A helical minibinder and its variants against a Rikenellaceae four helix bundle protein

The starting design is a minibinder of 90 residues that lays its first two helices against a four helix bundle protein from Rikenellaceae. Its second helix supplies most of the nonpolar contact, while the following loop and third helix add polar links. Nothing here has been tested at the bench: the structures and all effects on binding are a model's predictions.

Target sequence: METNTNALVPRSIGYKHMLFYKKSVVVYDLTYLFCNRYIDKRDRTYDQMVQAARSGKQNIVEGYVDGATSMEMCLKLLNTARGSLMELLEDYQDYLRTRGLKQWENNGVEREAMRRIERENRDFSLYIKMAQTRNDEVIANMAIALIEDAENLLYKYIQRKSEDFLKQGGFKEKLTRERLKVRNRR

Starting binder sequence: MRELFKEAYDALYELFQKIEAGEDGDDEDTAAEKKKIVLMIQMILVEDSLEAIEEAREKLETLRELGVKDSELLEKIEEVVEKIEEKLKS

Structure prediction before any mutation:
């Protein structure tokens, strides 16, 4: 009896090529670094931030993988990932605000630099390398920028998946309506 | 200080565009390395610290060693970095 292990190289690892997944990994790594440096490990915020980053990343993986068998589960898990990322975003914003540190303006030079890096940088390990020599204000702002971009990409992906799903259902509903019209003439 | 950041960012962006356009005559790998270094300098200079200034200077020297035909643009960037340092020390 042949083993199935050689024939079962998973093709469901396609999520590793998705930009929102790659950014969620960087967000996790930045958050782990940030919390280890700046948040007391006895503070519940430490566990909450690390867990939110992990949950965001893990729900992307699960939503993408489970999407092969259930669109409803895919959309639910991907939206849960968005929720976790938005909670983490709030935690970084709270950190900056309560310490009198500045969040970069969306139209400011710092955010424009981040947008350029995101457009031109395919090596996401660069963000972690930079963060190791940056202070808390910069690391928090880098994380905020990456979270916002990852969430926006996820939102667009979910919208596209939802629209494709409705188009398939819309065709079936249209066909049913035509059959009902013939029956109801009488 | 924010105005000095914008001056540095604009000059670094111009340098990035010249590397992208192939003005230095780089092969693909060298051009990619130089563009990555420019992006790193932009992020380094966002931090208001003397440690960031020293790191930016190291990266600028690496760019010079890899070759930049527009030496005046590189000197302009170095001058802005010095102005930022002066403000940090005051």
């Amino acid at each position: 009896m042949e083993t199935n292990t050689n024939a079962l190289v998973p093709r469901s690892i396609g999520y590793k090529h998705m930009l929102f997944y790659k950014k969620s990994v960087v967000v996790y790594d930045l958050t782990y670094l940030f919390c280890n440096r700046y948040i007391d490990k006895r503070d519940r915020t430490y566990d909450q931030m690390v867990q939110a980053a992990r949950s965001g990343k893990q729900n992307i993986v699960e939503g993408y993988v489970d999407g092969a068998t259930s669109m409803e589960m895919c959309l639910k898990l991907l939206n849960t990932a968005r929720g976790s990322l938005m909670e983490l975003l709030e935690d970084y914003q709270d950190y900056l605000r309560t310490r009198g540190l500045k969040q970069w303006e969306n139209n400011g030079v710092e955010r424009e630099a981040m947008r350029r890096i995101e457009r031109e940088n395919r090596d996401f390990s660069l963000y972690i390398k930079m963060a190791q020599t940056r202070n808390d204000e910069v690391i928090a702002n880098m994380a905020i920028a990456l979270i916002e971009d990852a969430e926006n990409l996820l939102y667009k992906y979910i919208q596209r998946k939802s629209e494709d799903f409705l188009k398939q259902g819309g065709f079936k509903e249209k066909l049913t309506r035509e059959r009902l019209k013939v029956r109801n003439r009488r | 200080m924010r105005e000095l950041f914008k001056e540095a960012y604009d000059a670094l962006y111009e340098l990035f565009q010249k590397i992208e356009a192939g003005e230095d005559g780089d092969d693909e790998d060298t051009a990619a390395e130089k563009k990555k270094i420019v992006l790193m300098i932009q992020m380094i200079l966002v931090e208001d610290s003397l440690e960031a200034i020293e790191e930016a200077r190291e990266k600028l020297e690496t760019l010079r060693e890899l070759g930049v035909k527009d030496s005046e643009l590189l000197e302009k960037i170095e001058e802005v970095v010095e102005k930022i340092e002066e403000k940090l020390k005051s």

Each candidate makes one swap in the current lead, the best design up to that point, and is compared with it.

The first candidate carries p.Val46Asn, at the end of the binder's second helix, where valine rests against target Trp104 and Glu110. The modelled complex is likely far looser than with the starting design. No reliable pose emerges, but a polar amide plausibly suits this site poorly because burying it means stripping away its water.

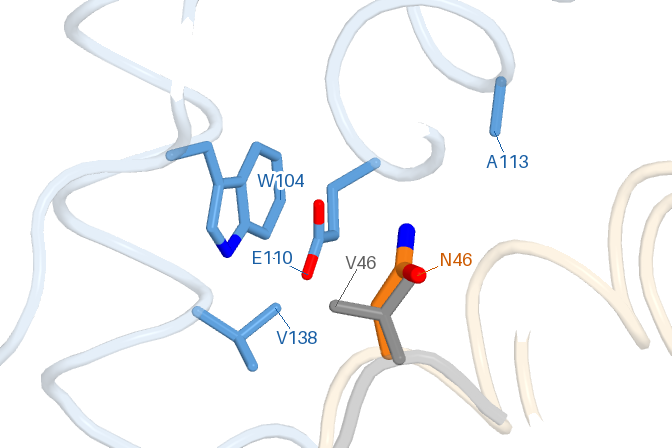
The p.Val46Asn swap is overlaid on the starting pose, with the old side chain gray, the new one orange, and target Trp104, Glu110, Ala113 and Val138 blue. The close-ups each come from a single predicted structure, whose polar contacts are dashed; some don't hold up in repeat predictions, and the text doesn't count them.

On the same helix, p.Lys36Met replaces a lysine that lies against target Leu126. With this swap, the predicted association seems to deteriorate sharply, and the binder cannot be placed with confidence. Methionine keeps a long, flexible chain, so the missing polar tip may be what matters.

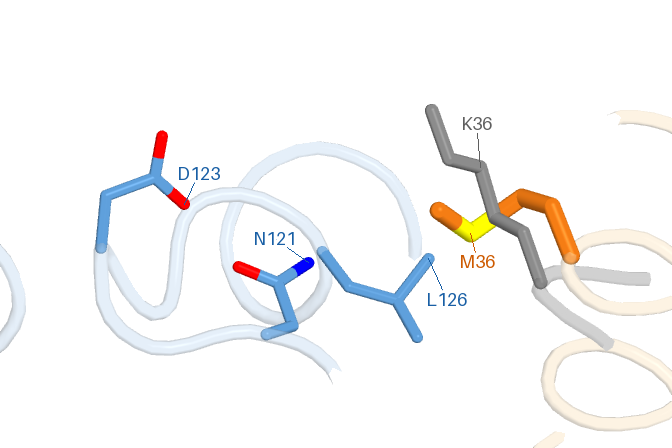
The p.Lys36Met swap is shown with target Asn121, Asp123 and Leu126.

The swap p.Val46Phe returns to the valine beside target Trp104 and Glu110. In the calculation, it appears to boost binding greatly. Phenylalanine keeps both neighbors and also reaches target Ala113, Met114 and Val138, suggesting that the ring fills a largely nonpolar hollow that valine leaves partly empty. Elsewhere, binder Tyr9 trades target Glu112 and Arg116 for Glu110, binder Asp10 forms a salt bridge with target Arg116, and binder Leu39 meets target Asn121. This candidate becomes the current lead.

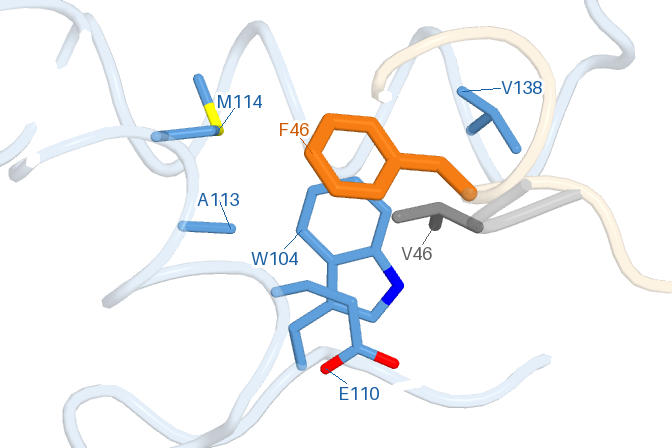
The p.Val46Phe swap is shown with target Trp104, Glu110, Ala113, Met114 and Val138.

One helical turn away, p.Gln42Thr alters a glutamine that, in the current lead, touches target Ala113 and hydrogen bonds to its backbone. Introduced into this binder, the swap is a predicted improvement for binding. Threonine sits against target Ile117, as binder Met43 now does too. Binder Tyr13 gains contact and a hydrogen bond with target Glu120, while binder Met40 leaves target Lys129. The shorter side chain may let the helices settle together more comfortably. The current lead now carries both Thr42 and Phe46.

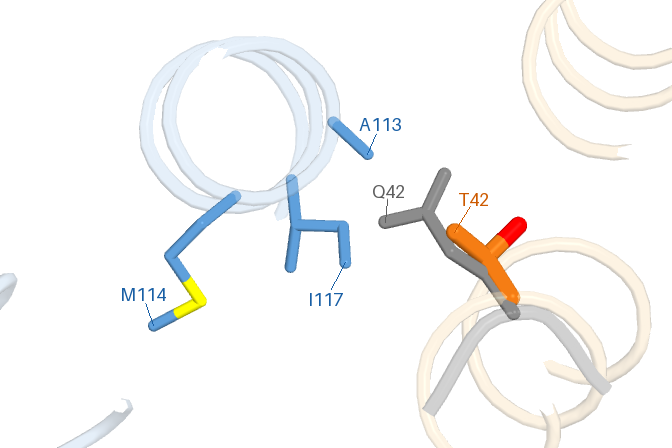
The p.Gln42Thr swap is shown with target Ala113, Met114 and Ile117.

In the third helix, p.Glu55Arg reverses the charge of a glutamate that forms a salt bridge with Arg134, on a target loop. The computed complex is likely much looser than with the current lead. There is no dependable pose to inspect, though replacing an attractive pair with two positive charges is a reasonable explanation.

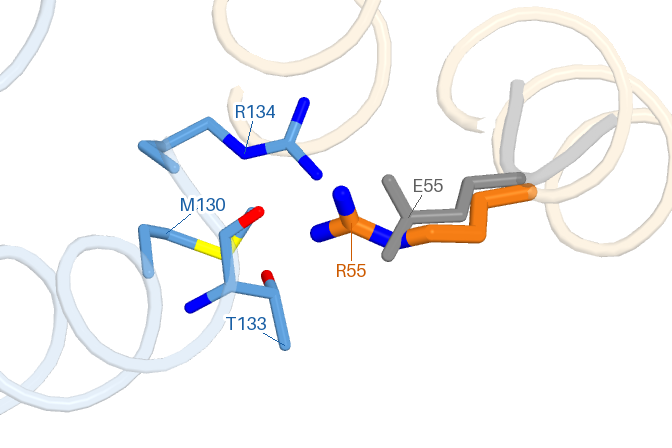
The p.Glu55Arg swap is overlaid on the lead's pose beside target Met130, Thr133 and Arg134.

The next candidate, p.Phe46Gly, removes the ring now surrounded by target Trp104, Glu110, Ala113, Met114, Ile117, Val138 and Met142. With it, the modelled association seems to deteriorate severely, and no arrangement of the partners is convincing. Glycine presumably leaves the hollow vacant and may also make the end of the helix less stable.

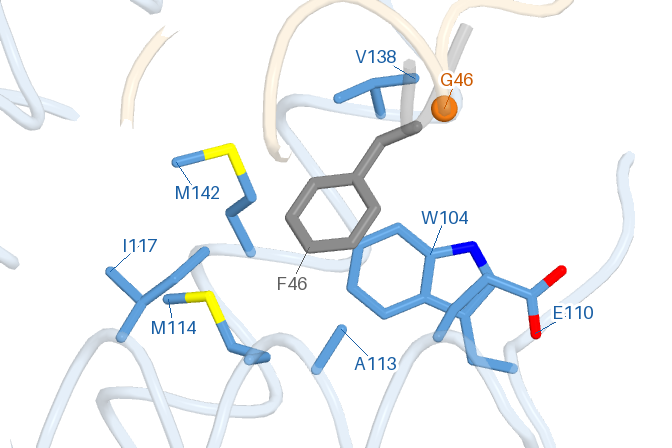
The p.Phe46Gly swap is overlaid on the lead's pose among target Trp104, Glu110, Ala113, Met114, Ile117, Val138 and Met142.

The swap p.Thr42Tyr puts an aromatic ring in place of the threonine adjoining target Ile117. By prediction, it appears to compromise binding heavily. Tyrosine touches target Ala113, Arg116 and Ile117. Binder Tyr9 gains a backbone hydrogen bond with target Arg116 but loses Glu110, and binder Ile44 no longer nestles against target Arg134. Although the ring has more neighbors, its bulk probably disturbs the fit around it.

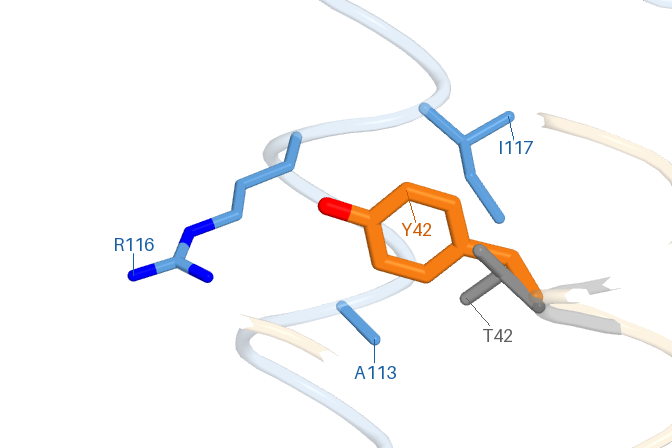
The p.Thr42Tyr swap is shown with target Ala113, Arg116 and Ile117.

The candidate bearing p.Phe46Tyr adds a hydroxyl to the ring lodged among target Trp104, Met114, Val138 and their neighbors. The swap is expected to be a major setback for binding. The binder adopts a different pose, in which the tyrosine meets target Tyr157, Arg160, Lys161 and Asp164 and hydrogen bonds to the last of these. The original hollow may offer the hydroxyl neither room nor a partner.

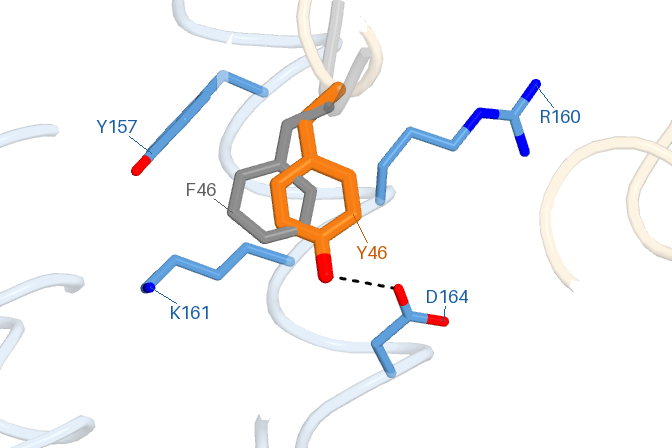
The p.Phe46Tyr swap is shown with the two binders superposed beside target Tyr157, Arg160, Lys161 and Asp164.

Near the start of the first helix, p.Arg2Ala shortens an arginine that contacts target Val109 and forms a salt bridge with target Glu110. The predicted complex is likely far looser than with the current lead, and its geometry is uncertain. Alanine has neither the charge nor the reach of arginine, which suggests that these contacts help secure this edge of the interface.

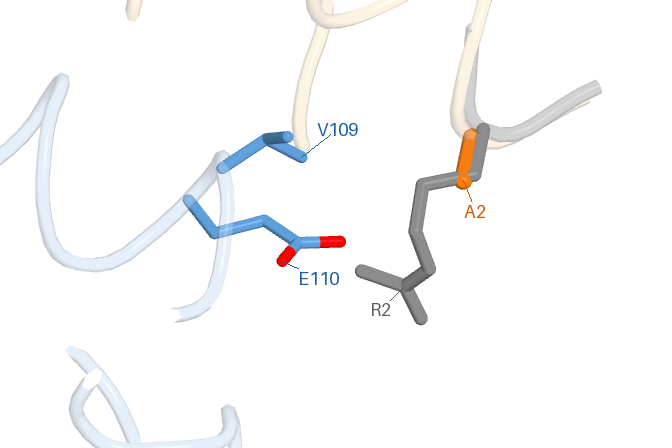
The p.Arg2Ala swap is overlaid on the lead's pose beside target Val109 and Glu110.

Further along that helix, p.Asp10Glu lengthens the acidic side chain paired with target Arg116. With this swap, the computed association seems to hold. Glutamate finds no lasting partner on the target. Binder Phe5 picks up target Val109 and Glu110, binder Tyr9 shifts from target Glu110 to Glu112, and binder Tyr13 lets go of target Glu120. The salt bridge may be dispensable, or the new contacts may offset its loss. The lead keeps Asp10.

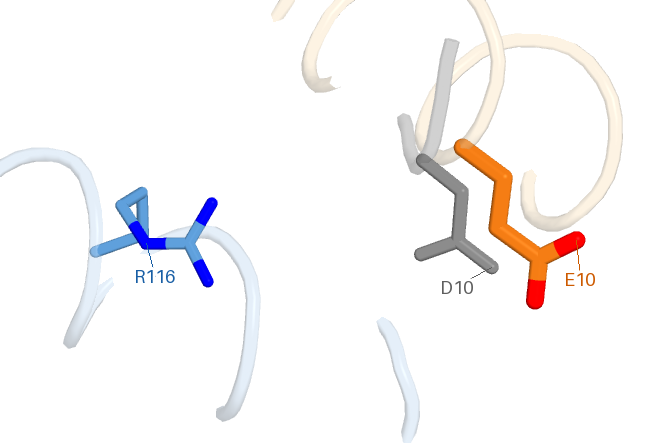
The p.Asp10Glu swap is shown with target Arg116.

The swap p.Tyr13Phe takes the hydroxyl from a first-helix tyrosine that leans on target Arg116 and Glu120 and hydrogen bonds to target Arg119 and Glu120. In the model, it appears to be neutral. Phenylalanine lies against target Arg116 and Ile117, and binder Tyr9 loses touch with target Glu110. The hydrogen bonds perhaps add little because water can satisfy the same groups. The lead is unchanged.

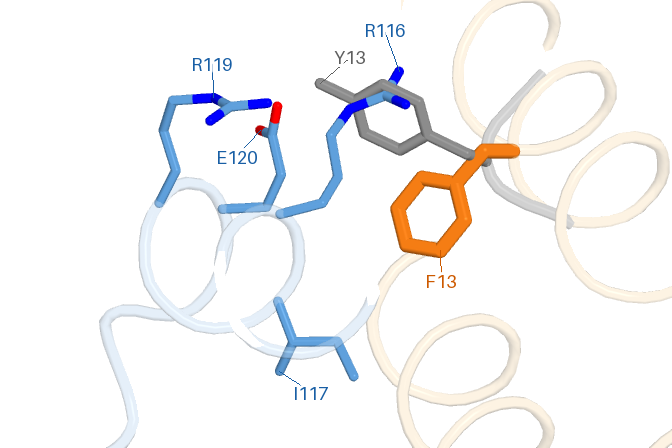
The p.Tyr13Phe swap is shown with target Arg116, Ile117, Arg119 and Glu120.

Back on the second helix, p.Ile44Met replaces an isoleucine that touches target Met130 and Arg134 and makes a backbone hydrogen bond with the latter. Introduced into this binder, it is predicted to be a neutral change and is not carried forward. Methionine gives up the packing against the arginine but retains the other contacts, which seem to tolerate either hydrophobic shape.

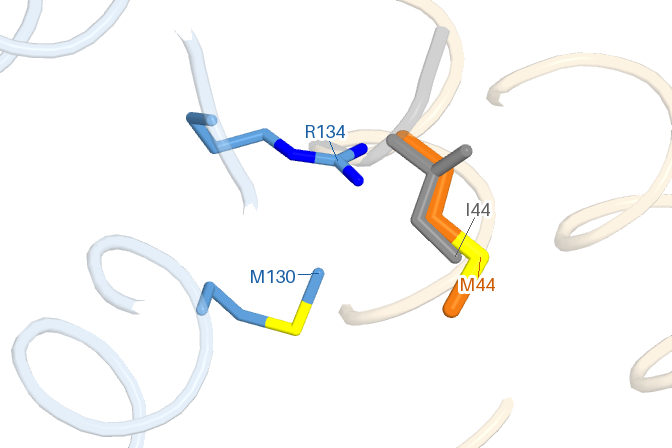
The p.Ile44Met swap is shown with target Met130 and Arg134.

In p.Phe16Lys, a positive side chain replaces a first-helix ring that rests on target Glu120. The modelled complex is likely looser than with the current lead. Lysine does form a salt bridge with that glutamate, but binder Tyr13 loses its hold on the same residue, and the like charge of binder Glu20 now lies close to it. The new ion pair apparently fails to repay these changes and the loss of the ring.

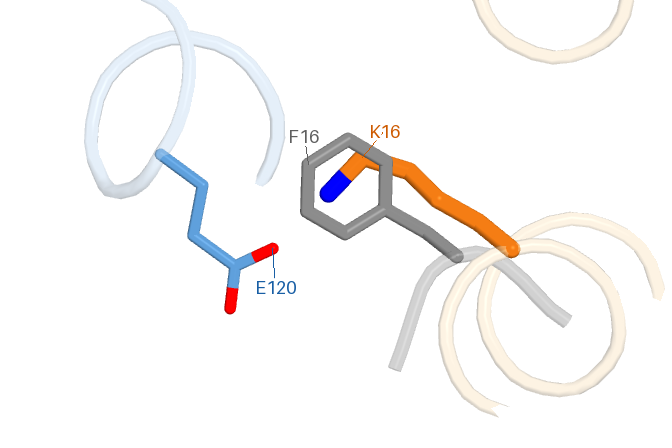
The p.Phe16Lys swap is shown with target Glu120.

The candidate with p.Lys36Gln changes the second-helix lysine, which in the current lead both touches target Leu126 and forms a salt bridge with target Asp123. The predicted association seems to hold, and the lead stays as it is. Glutamine preserves the leucine contact and hydrogen bonds to the aspartate. Together with the methionine result, obtained in an earlier background, this suggests that a polar tip matters more here than a full charge.

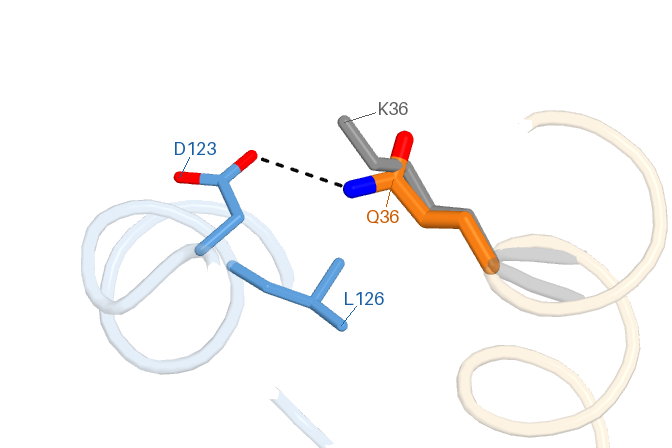
The p.Lys36Gln swap is shown with target Asp123 and Leu126.

A turn further on, p.Leu39Met exchanges the leucine lying against target Ile117 and Asn121 for an unbranched chain. In the calculation, it appears to compromise binding. Methionine keeps both contacts and adds target Leu126, and binder Glu55 gains a hydrogen bond to target Thr133. However, binder Phe46 parts from target Ile117, and binder Tyr13 releases target Glu120 as binder Glu20 approaches it. These small disturbances may together outweigh the gains.

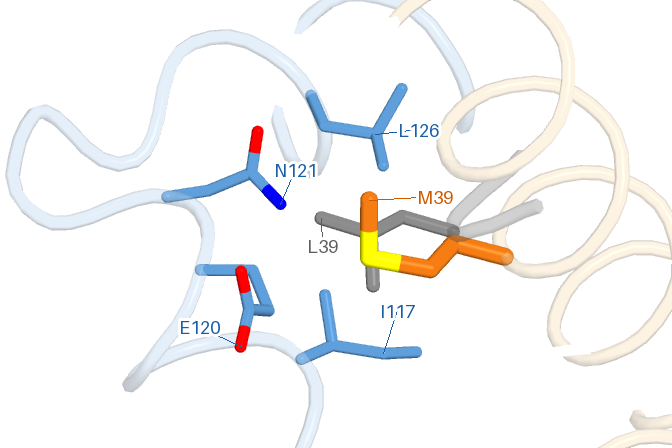
The p.Leu39Met swap is shown with target Ile117, Glu120, Asn121 and Leu126.

The best design of the series combines p.Gln42Thr and p.Val46Phe. It ranks far above the start in predicted binding, and its interface is modelled with confidence.

Final binder sequence: MRELFKEAYDALYELFQKIEAGEDGDDEDTAAEKKKIVLMITMILFEDSLEAIEEAREKLETLRELGVKDSELLEKIEEVVEKIEEKLKS

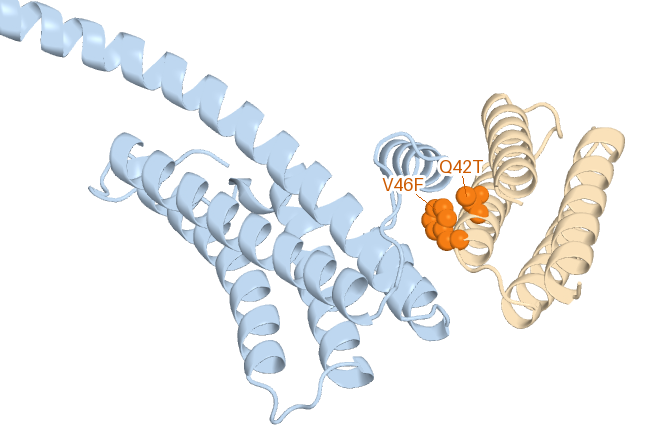
The whole final complex shows the target in pale blue and the binder in pale orange, with binder Thr42 and Phe46 as orange spheres.

For this target, the predictions favor a closely fitted, largely nonpolar second helix on the binder. They prefer phenylalanine at position 46, in the hollow around target Trp104, Met114 and Val138, along with compact threonine at 42 and leucine over methionine at 39. Around this core they favor complementary charges, with binder Arg2 facing target Glu110 and binder Glu55 facing target Arg134. Binder position 36 does best with a hydrogen bond donor near target Asp123, and position 16 with phenylalanine rather than lysine. Conservative swaps at 10, 13 and 44 appear tolerated. The changes the predictions disfavor most are a polar group or a missing side chain at 46, a bulky ring at 42, a nonpolar tip at 36, and loss of the charge at 2 or its reversal at 55.